# Mutational analysis of a minibinder against an Actinomycetospora SnoaL-like protein

A phenylalanine was the only aromatic residue in the binding site on the target, a SnoaL-like domain-containing protein from Actinomycetospora. The starting design, an 87-residue minibinder, met this site with its second and third helices. All structures were predicted, and the binding outcomes were computed from them rather than measured.

Target sequence: MTTTTDTATVVRGIYDAFGRGDVPAVLGAFDPEIEWYESTGRIRGTYRGPQGVLDGVFVPISEEWEGFTVDTERLVSEGDVVVAVGTYRATCRATGKAMTSRFAHVWELRDGRAVRFEQIADTESFNAALS

Starting binder sequence: HLSKEELLKEFYKEIEKIAKKFFKENKLPDEEIEKFLDYYMNSLKTYLKYTKDVDYEKFKKHVDKTLEIFLEVFAKWFKFQEKKKKQ

The predicted pose of the binder on its target:
Amino acid sequence: MTTTTDTATVVRGIYDAFGRGDVPAVLGAFDPEIEWYESTGRIRGTYRGPQGVLDGVFVPISEEWEGFTVDTERLVSEGDVVVAVGTYRATCRATGKAMTSRFAHVWELRDGRAVRFEQIADTESFNAALS
Amino acid sequence: HLSKEELLKEFYKEIEKIAKKFFKENKLPDEEIEKFLDYYMNSLKTYLKYTKDVDYEKFKKHVDKTLEIFLEVFAKWFKFQEKKKKQ
């Protein structure tokens, strides 16, 4: 059964894993061919697969930011699509500046695995902390 | 023929064997093996929950496709975290 509740449950599990710093559990929820899009900072671009996301997104975020949190405030789902709205918070290691940036994450699921992710965010707030 | 639980049990020993060999070859601590097995077996449970008509051959094909990817990702993240602790 593939219902709205089932897809939202998968995505909540991803955020729970991220919140406890369990990056392997986050990556383990991805389809091997996941397409991943980022709109902010030096990670702006596209990435493919769990290894591409690890190397292109999660490692650079960990290197550039101290205390990076992803606080989800609302999840909305329809079919195999889940949209999460929330707030990033972190301190840029290089500048010492605090960052607070609103985001929307668009997830697409297939067979209980994430096949697509798109990050849309307040790029001005995110990028202002980098310099 | 086999239930979802029976498929998981059938493959667990071989997955564990492959993971232990990989960990040894990549100098990962044995204590991390249980963390990896928990994470990968949970991904297989999700696959079985959401994928219709999974028999032995379909499940084997999925494990063959995904196990090495998951091992490599786990190892890379572990080593990155260890390097960060030494800074």

All mutations were in the binder. Each mutant was made from, and compared with, the working design, meaning the best design up to that point.

## 1. Y50N

Binder Y50, in helix 2, lay against target D6, V10, D111 and G112 and hydrogen-bonded to the D6 backbone. Y50N reduced predicted binding and was discarded. Asparagine kept only D111 and G112, probably because it was too short to reach the target's N-terminal segment as well.

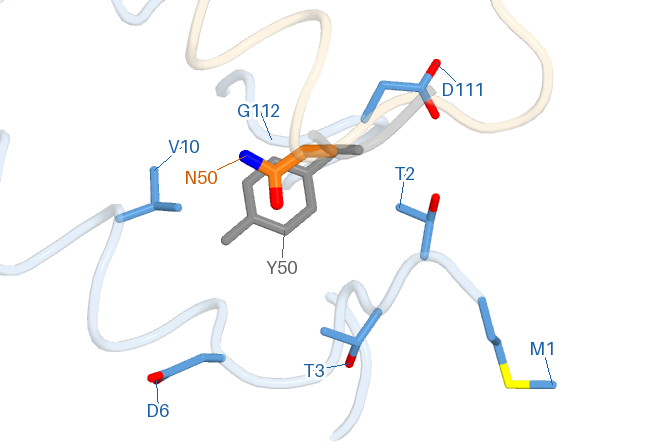
Y50N near target D6, V10, D111 and G112, with the old side chain in gray, the new one in orange and target residues in blue. These views use one predicted model apiece and draw its polar contacts as dashes; some don't hold up in repeat predictions, and the text doesn't count them.

## 2. T46F

Binder T46, one turn earlier, rested on target G112. With T46F, computed affinity decreased, and the mutation was dropped. Phenylalanine only grazed G112, although binder K65 gained a salt bridge to target E33. The ring may have been too bulky to settle against this loop.

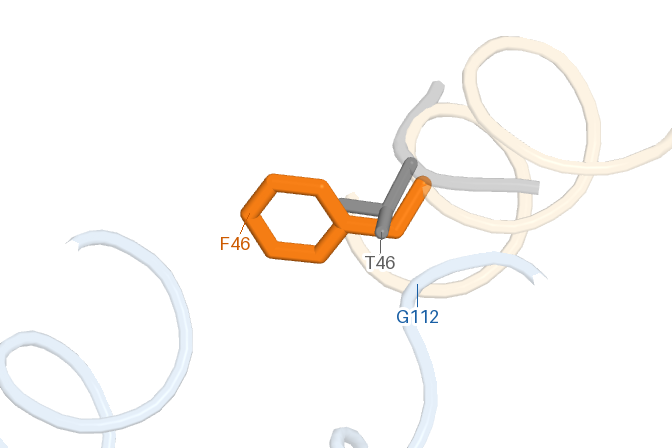
T46F beside target G112.

## 3. W77F + K84S

In helix 3, binder W77 covered a hydrophobic patch of target V23, P24, L54, F58 and V59, while K84 hydrogen-bonded to target S62 near the like-charged R93. The pair was predicted to make the binder hold the target far less tightly and was rejected. No reliable bound structure emerged. A smaller ring plausibly left the patch underfilled, but neither mutation was tested alone.

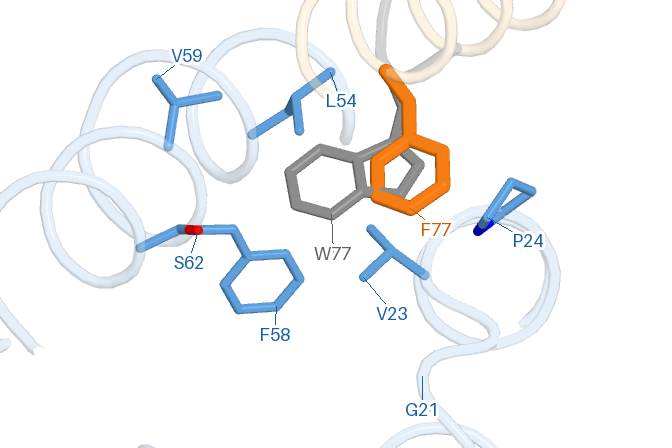
W77F among target V23, P24, L54, F58 and V59.

## 4. S43Q + K49D

In helix 2, binder S43 brushed target G28, and K49 had no consistent partner. As a result of S43Q + K49D, predicted affinity increased, and both entered the working design. Q43 lay more fully against G28, whereas D49 still lacked a partner. Binder Y39 left target A25 and hydrogen-bonded to D22. Glutamine's longer reach may have helped, though a contribution from the charge reversal could not be excluded.

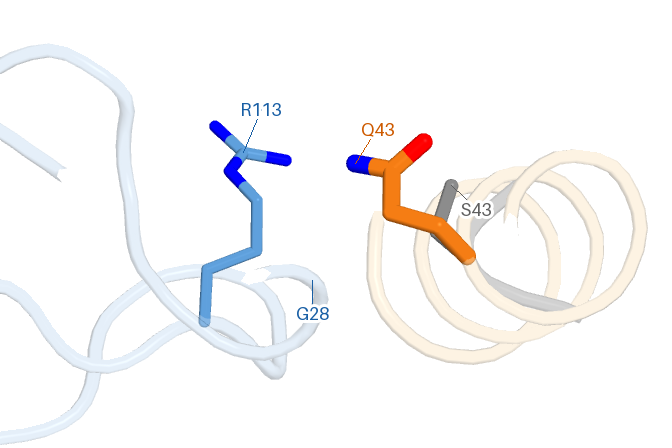
S43Q near target G28 and R113.

## 5. T46I + K65R

Binder T46 now only skimmed target G112, and K65, in helix 3, lay against target P32. Introducing T46I + K65R gave a stronger predicted binder, and both were kept. I46 remained at the margin of G112, while R65 retained P32 and formed a salt bridge to target D31. Arginine's broad charged group suited this acidic loop, a plausible source of the gain, although the two effects were not separated.

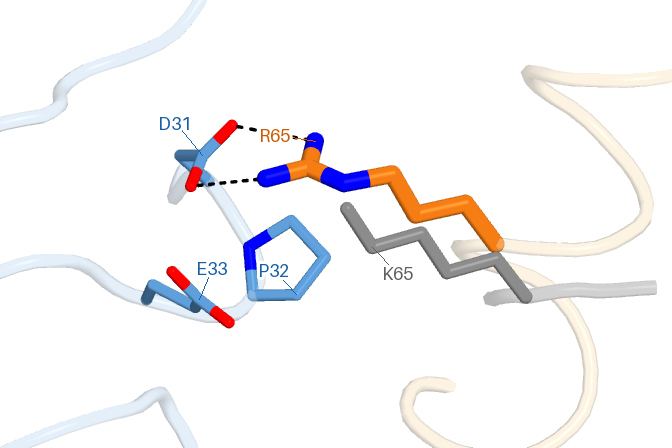
K65R beside target D31, P32 and E33.

## 6. R65F

Binder R65 paired with target D31 and leaned on P32. Given R65F, the mutant was expected to fall far short of the working design, and arginine was retained. The complex could not be modelled with confidence. Phenylalanine removed the positive charge and would have placed a nonpolar ring beside target D31 and E33, a likely mismatch.

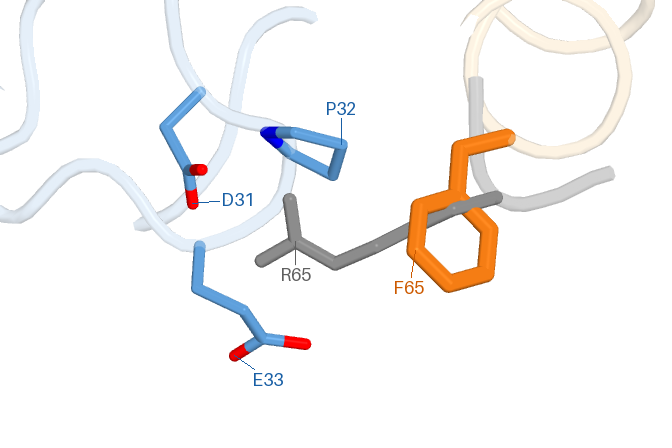
R65F beside target D31, P32 and E33.

## 7. F70D

Binder F70, in helix 3, contacted target P24 and G28. F70D boosted predicted binding and was carried forward. D70 formed a salt bridge to target R113, and binder Y50 gained hydrogen bonds to target T7 and D80. Binder Y39 lost target D22, and binder H62 lost R113. Pairing with the arginine apparently outweighed the lost aromatic packing, perhaps helped by the shift at helix 2.

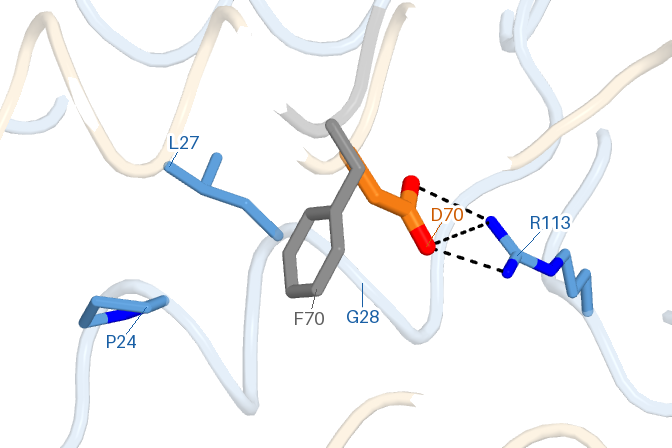
F70D near target P24, L27, G28 and R113.

## 8. Y47F

Binder Y47, in helix 2, rested against target D111. With Y47F, computed affinity roughly matched that of the working design, which kept tyrosine. Phenylalanine made the same contact, suggesting that the hydroxyl added little.

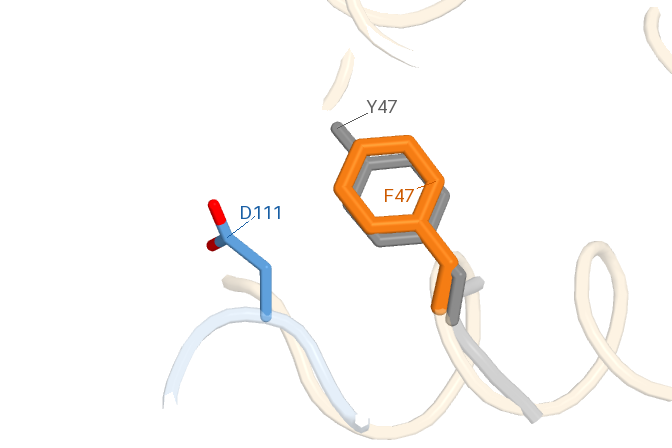
Y47F beside target D111.

## 9. Q43M + K76P

Binder Q43 touched target G28 and R113 and hydrogen-bonded to the G112 backbone. In helix 3, K76 lay along target L54 and D55, forming a salt bridge with the latter. The pair made the binder attach far less tightly in the prediction and was discarded. No dependable binding mode was found. Proline probably disrupted the helix beside W77, and methionine could not replace glutamine's hydrogen bond, but their shares of the loss were unknown.

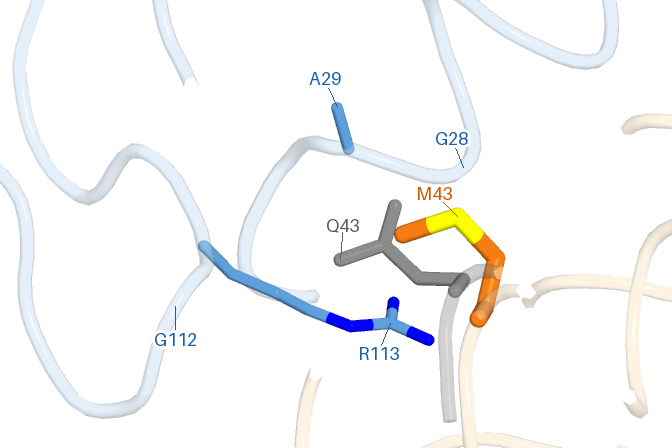
Q43M near target G28, A29, G112 and R113.

## 10. F74H

Binder F74, in helix 3, lay against target P24. Following F74H, predicted affinity rose, and histidine joined the working design. H74 kept P24, while binder I46, V73 and W77 gained contact with target V10, L54 and F58, respectively. Binder K76 lost its packing against target D55. The smaller, more polar ring may have let the neighbouring hydrophobic residues seat more closely.

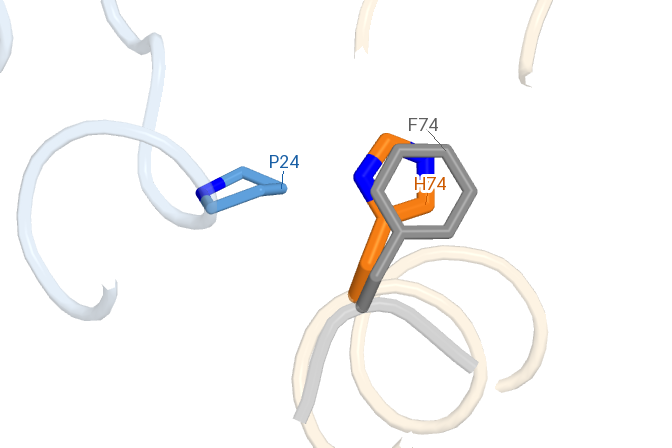
F74H beside target P24.

## 11. Y50M

Binder Y50 now hydrogen-bonded to target T7 and D80 and also touched L109, D111 and G112. With Y50M swapped in, the mutant was predicted to bind much like the working design and was not adopted. Methionine spread over target T5, D6, T7, V10 and G112. Binder T51 gained packing against target D111, and I46 lost V10. Unlike asparagine earlier, methionine reached the N-terminal segment, which may have offset the missing hydrogen bonds.

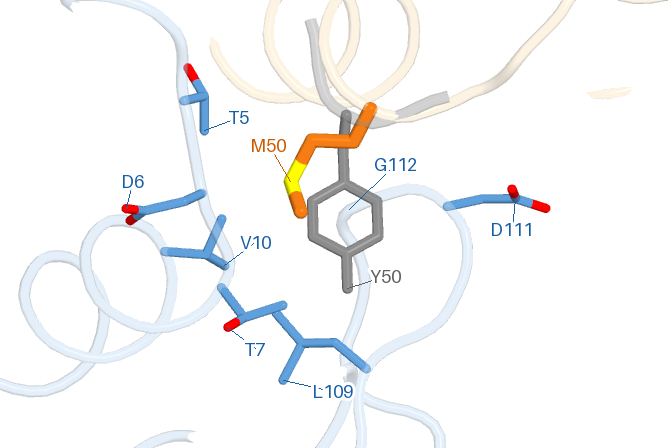
Y50M among target T5, D6, T7, V10, L109, D111 and G112.

## 12. Y47H + D49N

Binder Y47 contacted target D111, and D49 lightly touched target T3, T4 and T5. Given Y47H + D49N, the mutant was expected to about equal the working design, so neither was kept. H47 stayed against D111 and hydrogen-bonded to its backbone, while binder T51 exchanged its own hydrogen bond to D111 for packing. N49 had no lasting contact. The gains and losses seemed to cancel.

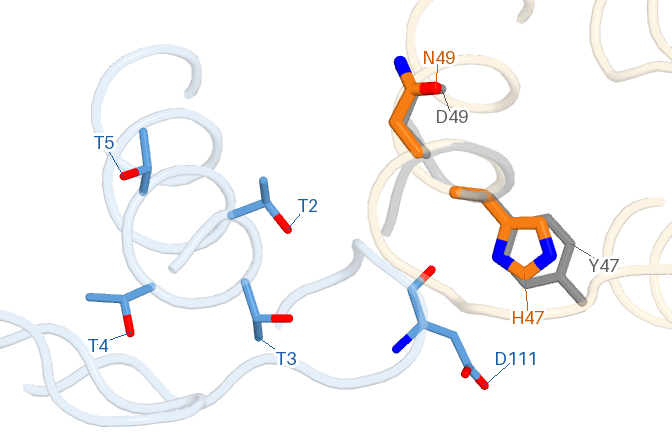
Y47H + D49N near target T3, T4, T5 and D111.

## 13. Y39V + V73Q

Binder Y39, in helix 2, covered target P24 and A25, and V73, in helix 3, sat among target L27, P50, Q51 and L54. The pair lowered predicted binding and was rejected. V39 retained only A25, and Q73 only L27 and P50. Binder W77 also lost target F58 and V59, and F80 lost S62. A polar amide in this largely nonpolar hollow may have loosened helix 3, although the shorter side chain at 39 could also have contributed.

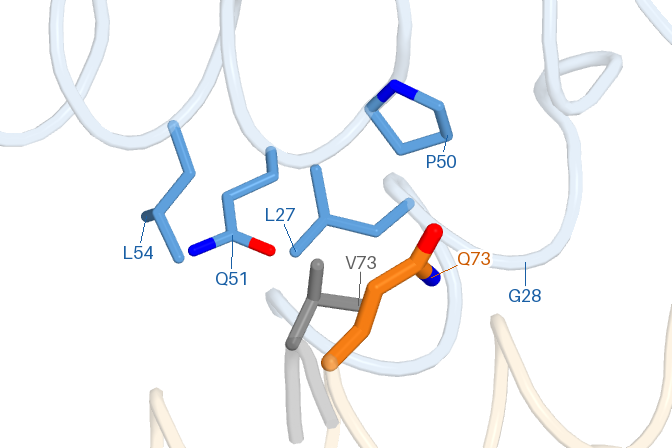
V73Q among target L27, P50, Q51 and L54.

## 14. H74W

Binder H74 rested on target P24. With H74W, computed affinity decreased sharply, and histidine stayed. Tryptophan still touched P24, but binder I46 lost target V10 and G112, and V73 lost L54. New contacts from binder Y39 and Q43 to target G28, and from E72 to Q51, evidently did not compensate. Histidine, phenylalanine and tryptophan thus fared progressively worse, suggesting that bulk here pushed the helices out of position.

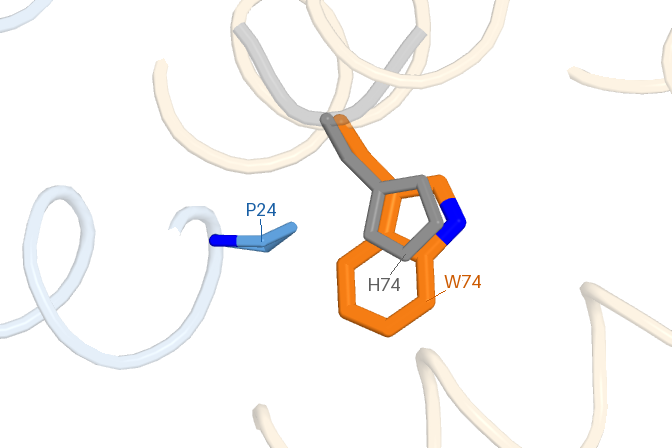
H74W beside target P24.

## 15. I69Y

Binder I69, in helix 3, lay against target P32 and P50. I69Y made the binder stick less tightly in the model and was dropped. Tyrosine touched both prolines, but binder V73 lost target L54, and W77 lost F58 and V59. The larger ring may have levered the helix away from the hydrophobic patch.

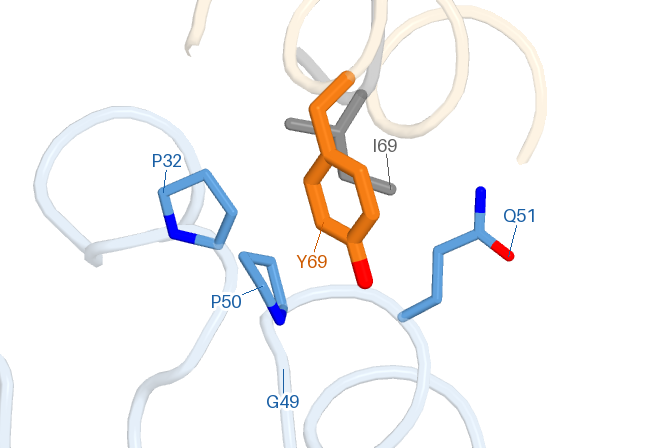
I69Y near target P32, G49, P50 and Q51.

## 16. Y50F

Binder Y50 hydrogen-bonded to target T7 and D80, with its ring near L109, D111 and G112. After Y50F, predicted affinity held about steady, and the working design was unchanged. Phenylalanine contacted target T5, D6, T7, V10, D111 and G112, while binder I46 lost V10. As with methionine, packing appeared able to stand in for the hydroxyl's bonds.

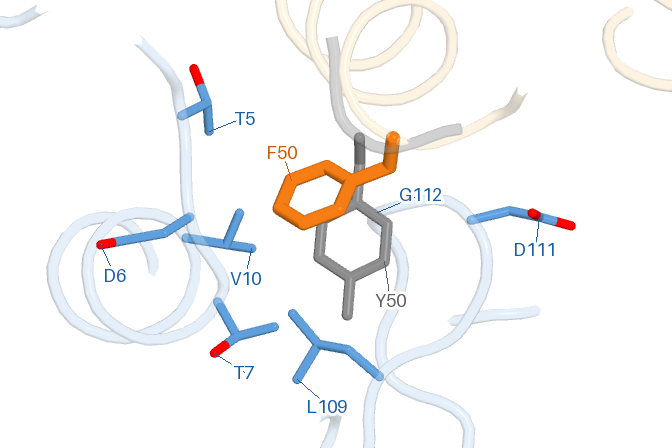
Y50F among target T5, D6, T7, V10, D111 and G112.

## 17. D49E + Y50E

Binder D49 skirted target T3 to T5, and Y50 spanned from target T7 to the D111 loop. Substituting D49E + Y50E yielded predicted binding close to that of the working design, and neither was adopted. E49 hydrogen-bonded to target T5, and E50 touched T5, D111 and G112. Binder T51 gained packing against D111, and I46 lost target V10. Both glutamates reached the N-terminal segment, perhaps compensating for the ring, though the contacts did not explain why extra negative charge near D111 was tolerated.

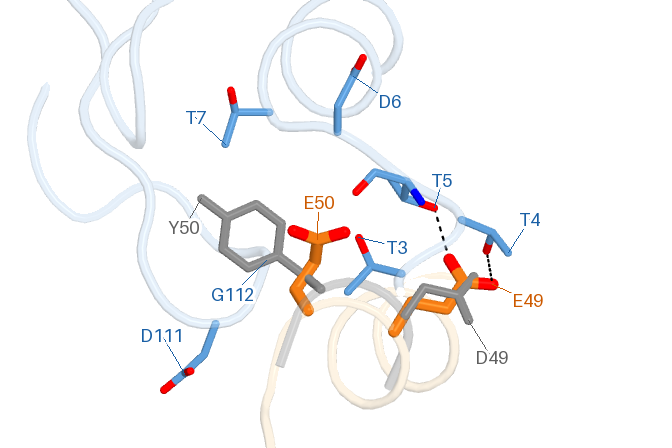
D49E + Y50E near target T5, D6, T7, D111 and G112.

## 18. Y50M + T51V

Binder Y50 bonded to target T7 and D80, and T51, in the loop after helix 2, hydrogen-bonded to target D111. Given Y50M + T51V, the mutant was expected to bind about as well as the working design and was set aside. M50 contacted target T5, D6 and T7, V51 lay against D111, and binder I46 again lost V10. Since Y50M alone had also been neutral, the threonine's hydrogen bond seemed dispensable.

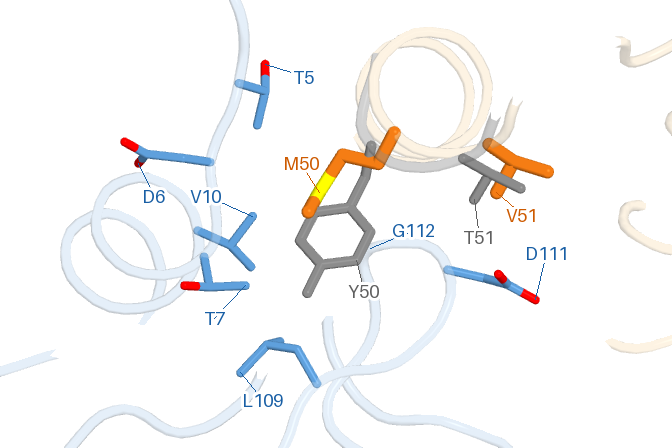
Y50M + T51V near target T5, D6, T7 and D111.

## 19. Y39M

Binder Y39 lay over target P24 and A25. Y39M left predicted binding essentially as it was, and tyrosine was retained. Methionine kept A25 and traded P24 for G28, suggesting that this shallow surface did not require an aromatic ring.

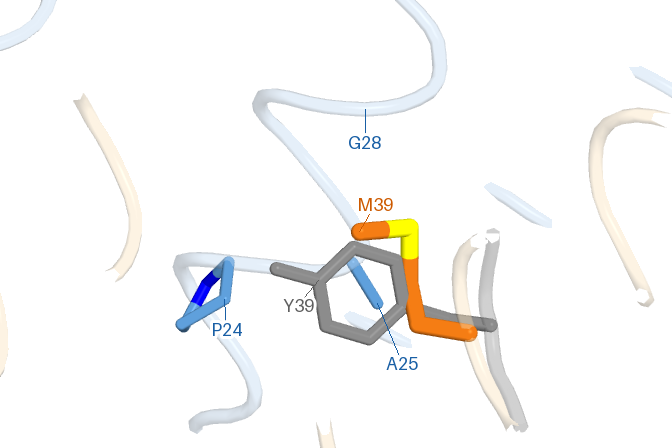
Y39M near target P24, A25 and G28.

## Final design and site preferences

The best design was mutant 10, which carried S43Q + T46I + K49D + K65R + F70D + F74H. It had a confidently modelled interface and was predicted to bind far better than the starting design.

Final binder sequence: HLSKEELLKEFYKEIEKIAKKFFKENKLPDEEIEKFLDYYMNQLKIYLDYTKDVDYEKFKKHVDRTLEIDLEVHAKWFKFQEKKKKQ

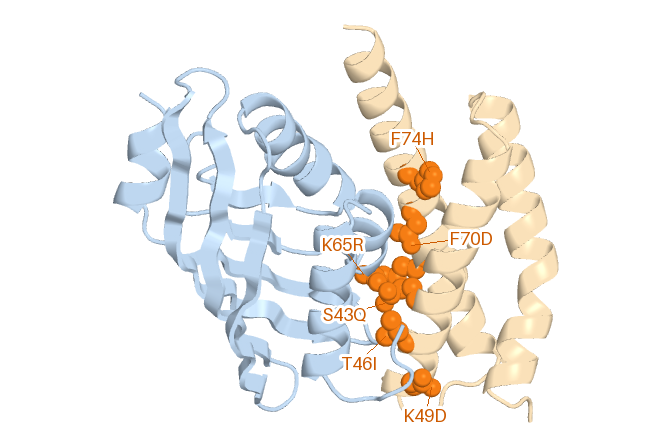
The final complex, with the target in pale blue, the binder in pale orange and side chains that differ from the start as orange spheres.

The predictions favored a hydrophobic strip along helix 3, with binder I69 against the target prolines P32 and P50, V73 against target L27 and L54, W77 over the patch around target F58, and F80 beside target V59. They also favored complementary charges along its edges: binder R65 with target D31, D70 with R113, and K76 with D55. A small, polar ring served best at binder position 74.

On helix 2, the favored design used Q43 to bond to the target G112 backbone and I46 to touch target V10. Binder positions 39, 47, 49 and 51 tolerated the changes seen in the neutral mutants. Position 50 accepted varied chemistry, apparently provided that the side chain reached the target's N-terminal segment.

The predictions disfavored phenylalanine at binder positions 46 and 65, tyrosine at 69, tryptophan at 74 and the short asparagine at 50. With less certainty, because these mutations came in pairs, they also argued against a polar residue at 73, proline at 76 and a smaller ring at 77.